Fitting a nanobody to a helical face of spastin

A helical protein surface poses a chemical problem when greasy side chains lie among charged ones. A binder gains by shielding the greasy patches from water, but pays for any charge it buries without a partner. The target here is such a surface on spastin, a microtubule-severing enzyme, and the binder is a nanobody. All structures and binding effects below are computed estimates that only experiments could confirm.

Target sequence: MGSMEAERVRVFHKQAFEYISIALRIDEDEKAGQKEQAVEWYKKGIEELEKGIAVIVTGQGEQCERARRLQAKMMTNLVMAKDRLQLLE

Starting nanobody: QVQLVESGGGLVQAGGSLRLACIASGRRFSLYSFAWFRQAPGKEREFVAAIESNGNTTYYGESVKGRFTISRDNAKNTVYLQMNRLKPEDTAVYFCAAERFGLGEDLSPEESGFWGQGTQVTVSS

The two are predicted to dock like this:
């Protein structure tokens, strides 16, 4: 039970990390006309972060504790991604 | 891409202080989290301290809590490690590492992070 929720958190985190890494690479490049592409990748990443944060992990054990720590990190990433998105729009 | 250069290492007597700096080149410094690791000869690399991209969240290894302080200056693209009350056991090569946004589950940027070349800190008794 709890280990299934912990795995869901890891999957959402992995997906969010991939999308946001793409967005950051584009954002760092400074090329004109790529801002809209970065915005779209940030939005995809934010969506996955929100899904992962919403998973309820109540089980005990190392896997569940790690998943809750990961959710805390995803909350920090969510704030940062939303702040950056607001500056780009 | 971000490139990291550490500085501030050296020889110091036990009980002394030293301030390490990690200068990051590249764009969007404020979007990175940073960590310090250290490695003594014959030992595995040890987490020392980390500071998340928001600048407000810090973490410390148990052996350095209360003695070391990590900070960042986004205007100078620099991360600092203030090391106080140094002990011979703090002798190591200190590495700066960076990760986009937050750090992984174990506060380690190992999988996709960026690393500097290290700076030697030697604490004599």
């Amino acid at each position: 039970m709890g280990s299934m929720e912990a795995e869901r958190v890891r999957v959402f985190h992995k997906q969010a990390f991939e999308y946001i890494s793409i967005a950051l690479r584009i954002d760092e490049d400074e090329k004109a006309g790529q801002k809209e592409q970065a915005v779209e990748w940030y939005k995809k990443g934010i969506e996955e972060l929100e899904k992962g944060i919403a998973v309820i992990v109540t089980g005990q054990g190392e896997q569940c504790e790690r998943a809750r720590r990961l959710q805390a990190k995803m909350m920090t990433n969510l704030v940062m991604a939303k702040d950056r998105l607001q500056l780009l729009e | 891409q971000v490139q990291l250069v550490e500085s501030g290492g050296g020889l110091v007597q036990a009980g002394g202080s030293l301030r390490l700096a990690c200068i990051a080149s590249g764009r969007r410094f404020s979007l990175y989290s940073f960590a310090w690791f250290r490695q003594a000869p014959g030992k595995e690399r040890e987490f020392v301290a980390a500071i998340e991209s928001n600048g407000n969240t810090t973490y410390y290894g148990e052996s350095v809590k209360g003695r070391f302080t990590i900070s960042r200056d986004n205007a100078k693209n620099t991360v600092y490690l203030q090391m106080n009350r140094l002990k011979p056991e703090d002798t190591a090569v200190y590495f700066c590492a960076a990760e986009r946004f937050g750090l992984g589950e174990d506060l380690s940027p190992e999988e996709s992070g960026f690393w500097g070349q290290g700076t030697q800190v030697t604490v004599s008794s």

Numbering runs sequentially along each chain and follows no antibody scheme. Changes are always made in the binder, within its loops CDR1, CDR2 and CDR3. Each design builds on the running best, initially the starting nanobody, which has no reliably predicted position on the target.

We begin in CDR3 with F to V at position 101 and E to I at position 105, neither of which has known contacts. With these in place, the binder is predicted to underperform the running best. Its placement remains uncertain, so contacts cannot explain the result.

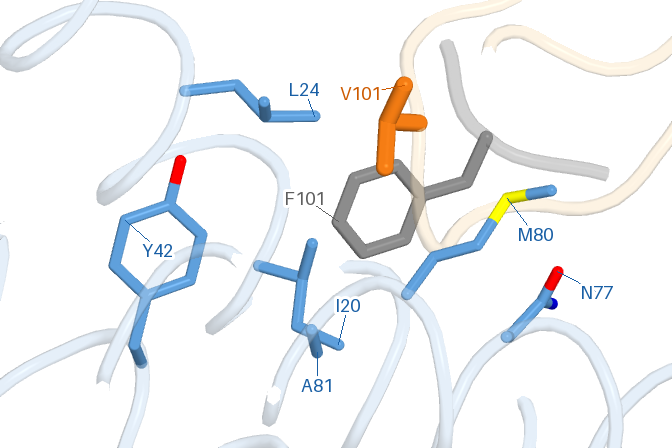
F to V at position 101 near target I20, L24 and M80, with the old side chain gray, the new one orange and target residues blue. Here and below, any dashes link polar atoms that lie close in one sampled model; the text counts only contacts that most of the models share.

The next design changes R to K at position 100 and L to R at position 107, both in CDR3. Its computed binding comes out about equal to the running best. One change preserves a positive charge and the other adds one, but no clear docking emerges and neither is kept.

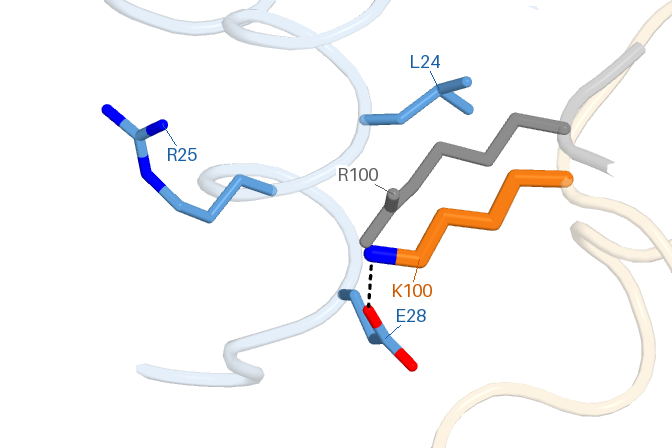
R to K at position 100, with target L24, R25 and E28.

Now Y to R at position 32, in CDR1, joins G to A at position 104, in CDR3. Under these changes, the interface is expected to become weaker. Trading a ring for a charge while restricting a flexible backbone still yields no dependable model of the complex.

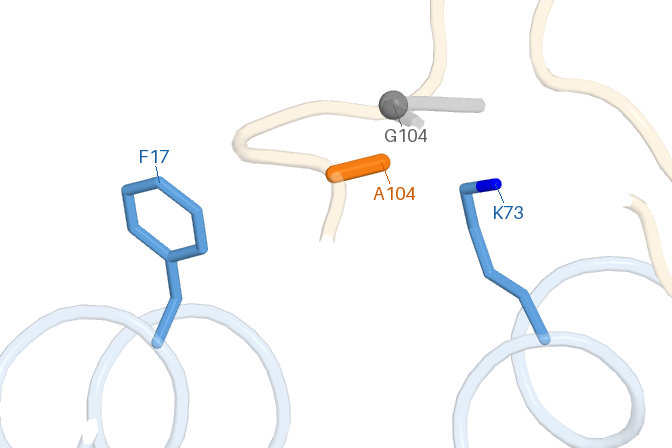
G to A at position 104, with target F17 and K73.

CDR3 then takes R to P at position 100, F to G at position 101 and L to F at position 103. Following these changes, the target is predicted to be bound about as well as by the running best. A tie between two poorly placed binders says little about any one residue, and the starting sequence stays.

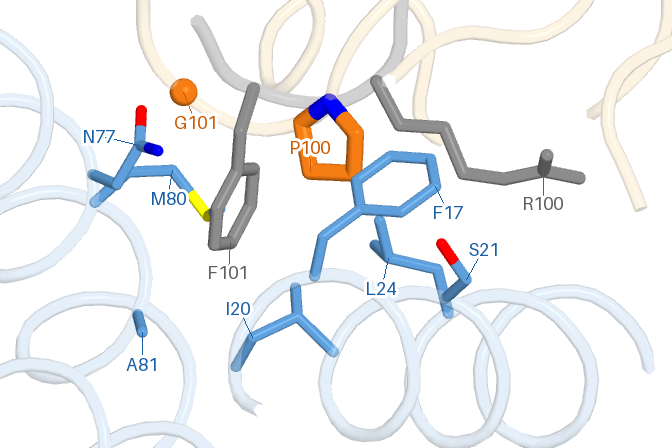
R to P at position 100 and F to G at position 101, with target F17, I20, L24 and M80.

Each loop now receives a change: R to K at position 27, E to V at position 52 and L to I at position 107. Incorporating them reduces predicted affinity. The CDR2 change removes a negative charge, but without a trustworthy structure its role is unknown.

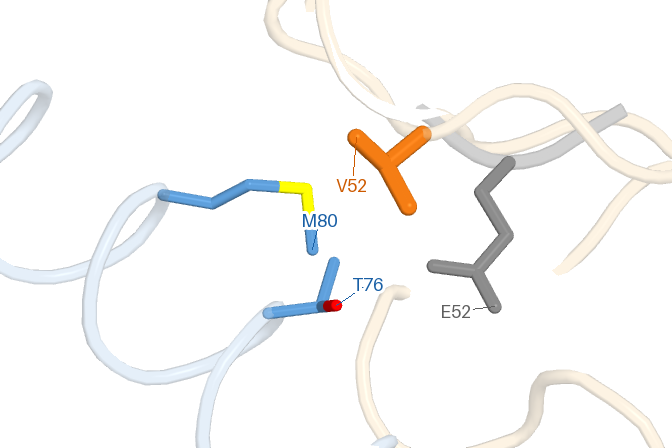
E to V at position 52, with target T76 and M80.

Another design combines Y to T at position 32 with S to R at position 53 and N to F at position 54. On assessment, it falls behind the running best in the model. Bulkier CDR2 side chains and a smaller one in CDR1 leave the binder's placement unresolved.

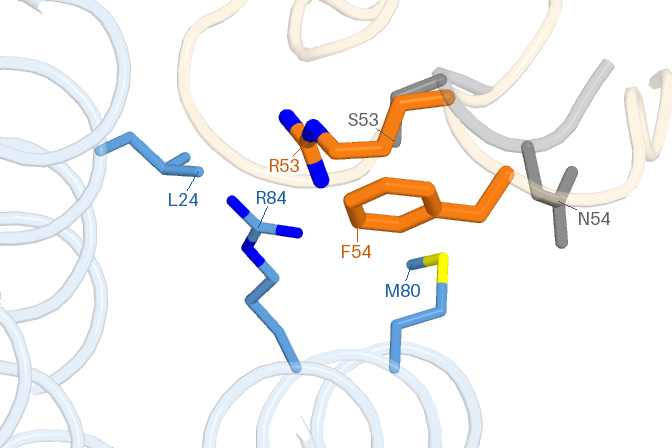
N to F at position 54 and S to R at position 53 near target L24, M80 and R84, with the old binder laid onto the new pose.

Next come L to G at position 31, which removes a CDR1 side chain, and L to I at position 103, which moves a branch closer to the backbone. With this pair, the binder appears in the calculation to trail the running best. Again there are no reliable contacts to interpret.

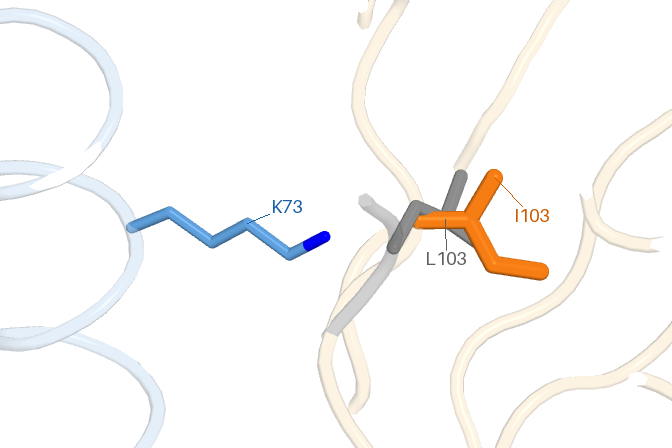
L to I at position 103, with target K73.

The following design changes R to L at position 28, N to A at position 54 and L to F at position 103. Its predicted binding is far better, and it becomes the running best. The binder now has a defined place: its L28 rests against the target's L24, D27 and E28, while its A54 grazes T76 and its F103 brushes H13 and K73. A greasy contact at position 28 plausibly helps, though the changes are not separated. F103 brought no gain with different companions earlier, so context seems to matter.

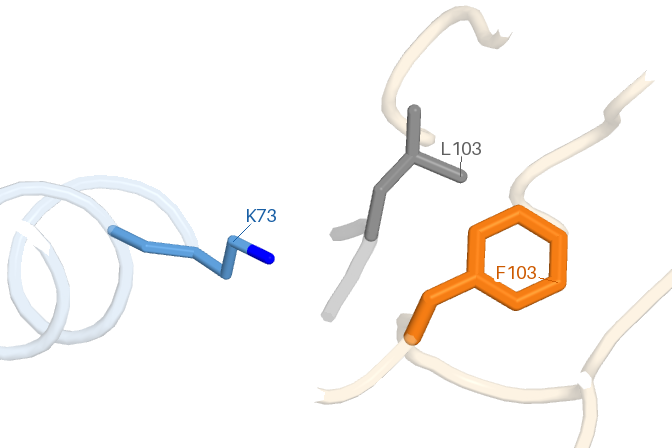
L to F at position 103, with target K73.

On this new background come E to P at position 99, F to Y at position 101 and E to Y at position 105. The binder's E99 lies on target F17, its F101 covers I20, L24, N77 and M80, and its E105 pairs with R66 and touches L70. Under these changes, the modelled interface becomes weaker. P99 has no lasting contact, Y101 shifts to target H13 and F17, and Y105 makes a backbone hydrogen bond to K73. The binder's R27 gains a backbone hydrogen bond to target E28, but its Y32 leaves E28 and its G104 lets go of K73. Vacating the greasy patch and losing the salt bridge are both plausible costs.

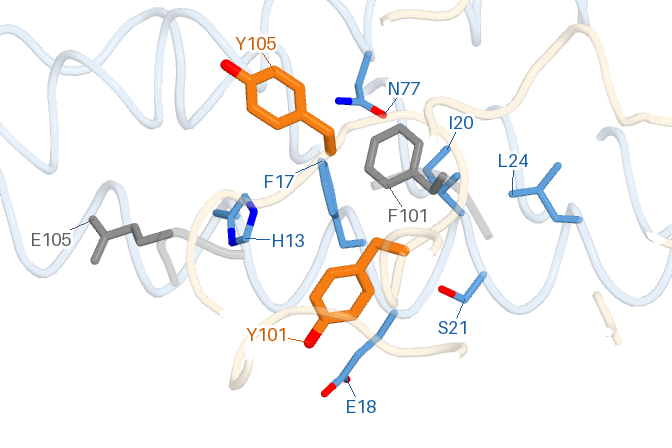
F to Y at position 101 and E to Y at position 105, with target H13, F17, I20 and L24.

The next changes are S to A at position 53, which sits against target M80, and G to D at position 102, which has no steady partner. Following them, the target is predicted to be bound far better, and both are carried forward. The binder's A53 stays on M80, although its L31 loses contact there. Its D102 lies against target K73 and M80 and makes a backbone hydrogen bond to N77. Alanine may suit methionine better than serine does, and aspartate may steady the loop beside a positive lysine.

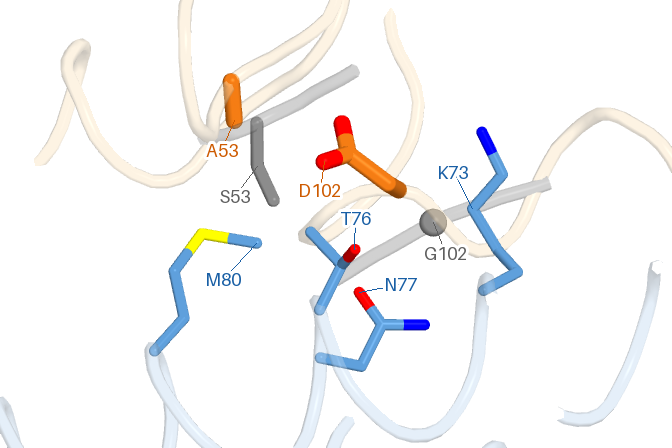
G to D at position 102 and S to A at position 53, with target K73, T76, N77 and M80.

Now we try Y to R at position 32, A to G at position 53 and F to D at position 101. The binder's Y32 covers target L24 and hydrogen bonds to E28, A53 touches M80, and F101 spans I20, L24, N77, M80 and A81. Incorporating these changes sharply reduces predicted affinity, and the binder loses its defined placement. Replacing rings with charges over a largely nonpolar patch probably costs too much lost hydration.

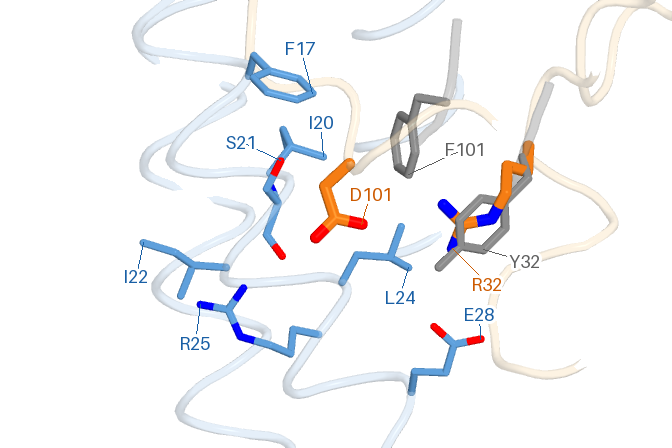
F to D at position 101 and Y to R at position 32 near target I20, L24 and E28, with the variant laid onto the earlier design's pose.

Y to F at position 32 removes the hydroxyl from that same tyrosine, while D to S at position 106 alters a residue with no stable contact. Assessed together, they give a binder expected to underperform the running best. F32 still touches target E28 but loses the hydrogen bond and L24. The binder's L31 gains L24 and M80 and its E52 reaches K73, yet R27 loses its salt bridge to target D27 and D102 releases N77 and M80. The hydroxyl may help hold this wider arrangement in register.

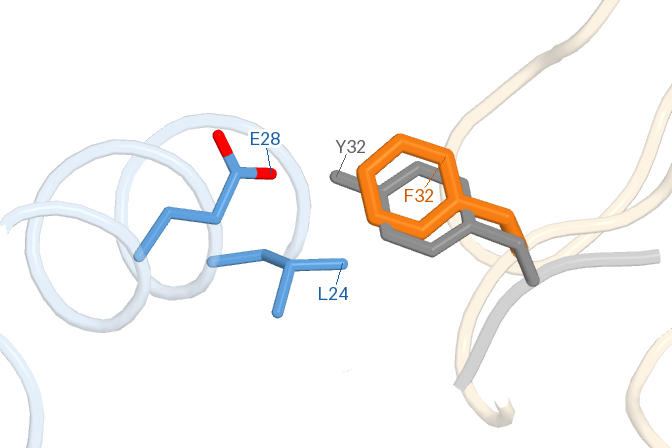
Y to F at position 32, with target L24 and E28.

The next design changes F to I at position 101, D to L at position 102 and L to A at position 107. The first two cover the patch around target N77 and M80, while the third has no regular partner. With these in place, the binder is predicted to fall far short of the running best. No reliable complex forms in the model, suggesting that greasiness cannot substitute for shape and polarity here.

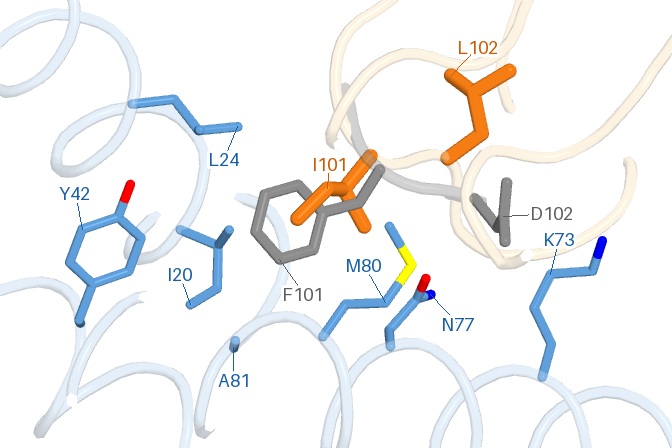
F to I at position 101 and D to L at position 102, with target I20, L24, K73, N77 and M80.

Y to H at position 32 offers target L24 and E28 a smaller ring, and comes with E to S at position 110, which lacks a steady contact. Computed binding comes out far worse. H32 only skims L24 and E28, and S110 brushes target F17. The binder's L31 and A54 gain packing, but its R27 salt bridge and the D102 contacts with N77 and M80 disappear. The similar losses with F32 suggest that tyrosine's reach and hydroxyl both matter.

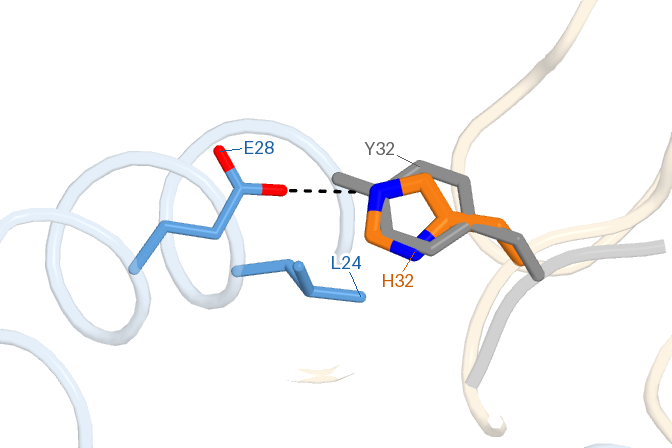
Y to H at position 32, with target L24 and E28.

Next are D to W at position 102, beside target K73, N77 and M80, and E to W at the unengaged position 110. Under these changes, the predicted interface becomes much weaker. W102 keeps only the backbone hydrogen bond to N77, and W110 finds no partner. The binder's E105 gains a salt bridge to target R69, but its L28 and Y32 leave L24 and its R100 nears the like-charged R25. The bulk at position 102 may push the binder out of alignment.

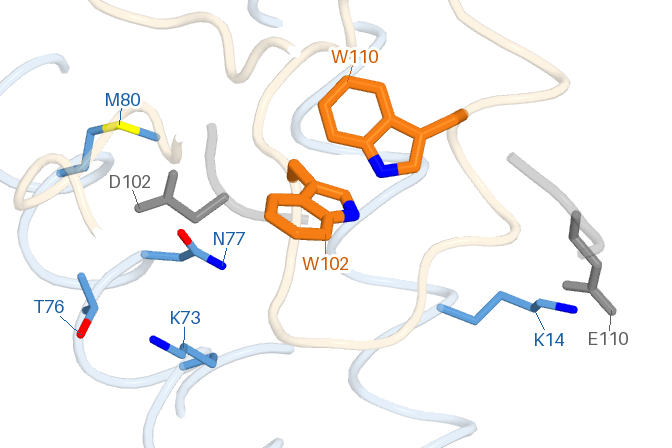
D to W at position 102 and E to W at position 110, with target K14, K73, N77 and M80.

Another design changes Y to S at position 32, over target L24 and E28, A to D at position 54, against M80, and E to V at position 110, free of steady contacts. Following these changes, the target is expected to be bound far worse. The docking becomes uncertain, perhaps because serine leaves a gap and aspartate puts a charge against methionine.

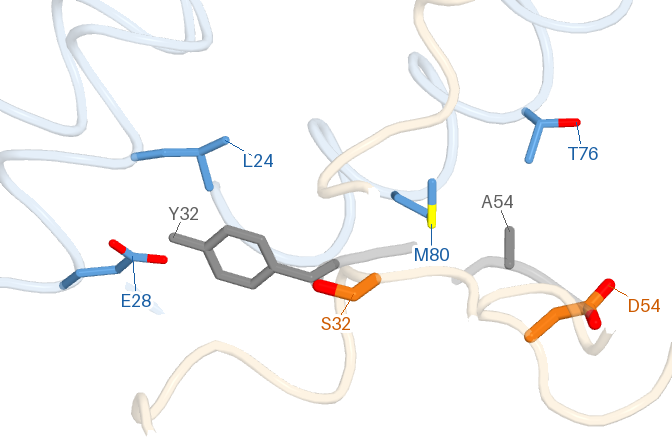
Y to S at position 32 and A to D at position 54, with target L24, E28, T76 and M80.

Now come Y to Q at position 59, G to A at position 104 and S to F at position 112. The binder's Y59 grazes target K73, G104 has no consistent contact and S112 brushes F17. Incorporating the changes boosts predicted affinity, giving a new running best. Neither Q59 nor F112 holds the target, but A104 makes a backbone hydrogen bond to K73 and the binder's E105 packs against L70. Alanine may stiffen a loop that is already well placed, though it was also part of an earlier losing design and is never tested alone.

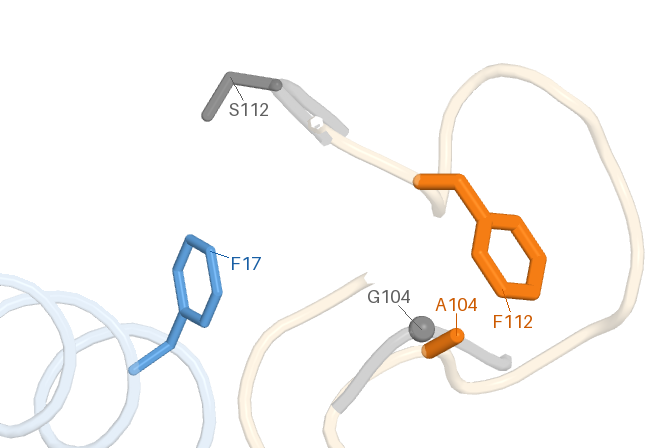
G to A at position 104 and S to F at position 112, with target F17.

The next design changes L to Q at position 28, L to D at position 31 and F to L at position 103. The binder's L28 lies on target L24, D27 and E28, its L31 on R84, and its F103 now nestles among H13, A16, F17, I20, L49 and N77. On assessment, predicted binding drops far below the running best. The binder no longer settles in one place, plausibly because CDR1 loses nonpolar surface while leucine fills less of the ring's niche.

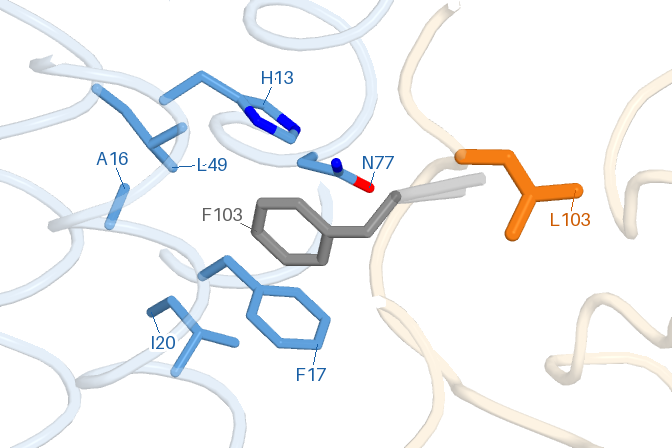
F to L at position 103, with target H13, A16, F17, I20, L49 and N77.

L to Y at position 28 and L to I at position 31 alter those same CDR1 contacts, alongside R to Q at position 100, which lies on target S21 and L24. With these in place, the binder is predicted to underperform the running best by a wide margin. Y28 leaves L24 and hydrogen bonds to target D27 and R84, I31 moves onto L24, and Q100 adds contact with F17 and a hydrogen bond to S21. The binder's D102 also pairs with K73. However, its R27 loses both the salt bridge and the backbone hydrogen bond to D27, while escaping the like-charged R84. The new bonds apparently do not repay the disturbance to CDR1.

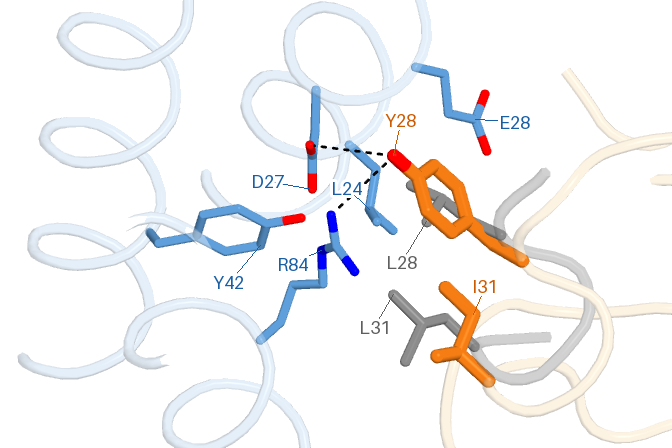
L to Y at position 28 and L to I at position 31, with target L24, D27, E28 and R84.

The best design overall carries L28, A53, A54, Q59, D102, F103, A104 and F112. It is predicted to bind far better than the start, with a confidently modelled interface.

Final nanobody: QVQLVESGGGLVQAGGSLRLACIASGRLFSLYSFAWFRQAPGKEREFVAAIEAAGNTTQYGESVKGRFTISRDNAKNTVYLQMNRLKPEDTAVYFCAAERFDFAEDLSPEEFGFWGQGTQVTVSS

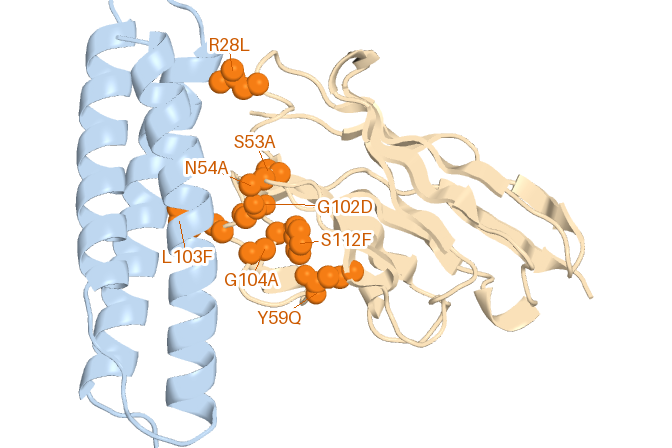
The whole final complex, with the target pale blue, the binder pale orange and side chains that differ from the start shown as orange spheres.

The predictions favor a CDR3 that presents phenylalanines at positions 101 and 103, one over target I20, L24, M80 and A81, the other among H13, A16, F17, I20 and L49. Between and beside them, the binder's D102 and A104 make backbone hydrogen bonds to target N77 and K73. In CDR1, the predictions favor leucine at position 28 and tyrosine at position 32, which share target L24 while the tyrosine hydrogen bonds to E28. In CDR2, small alanines at positions 53 and 54 suit target M80. Charges fit where they have partners, as with binder R27 against target D27 and E30, and binder E52 against K73.

The predictions disfavor charges on the greasy center, large nonpolar residues at position 102, smaller replacements for the phenylalanines, and every substitute tried for tyrosine at position 32. Because the changes come in groups, these preferences are inferences, but together they favor preserving a close nonpolar fit over adding hydrogen bonds that displace it.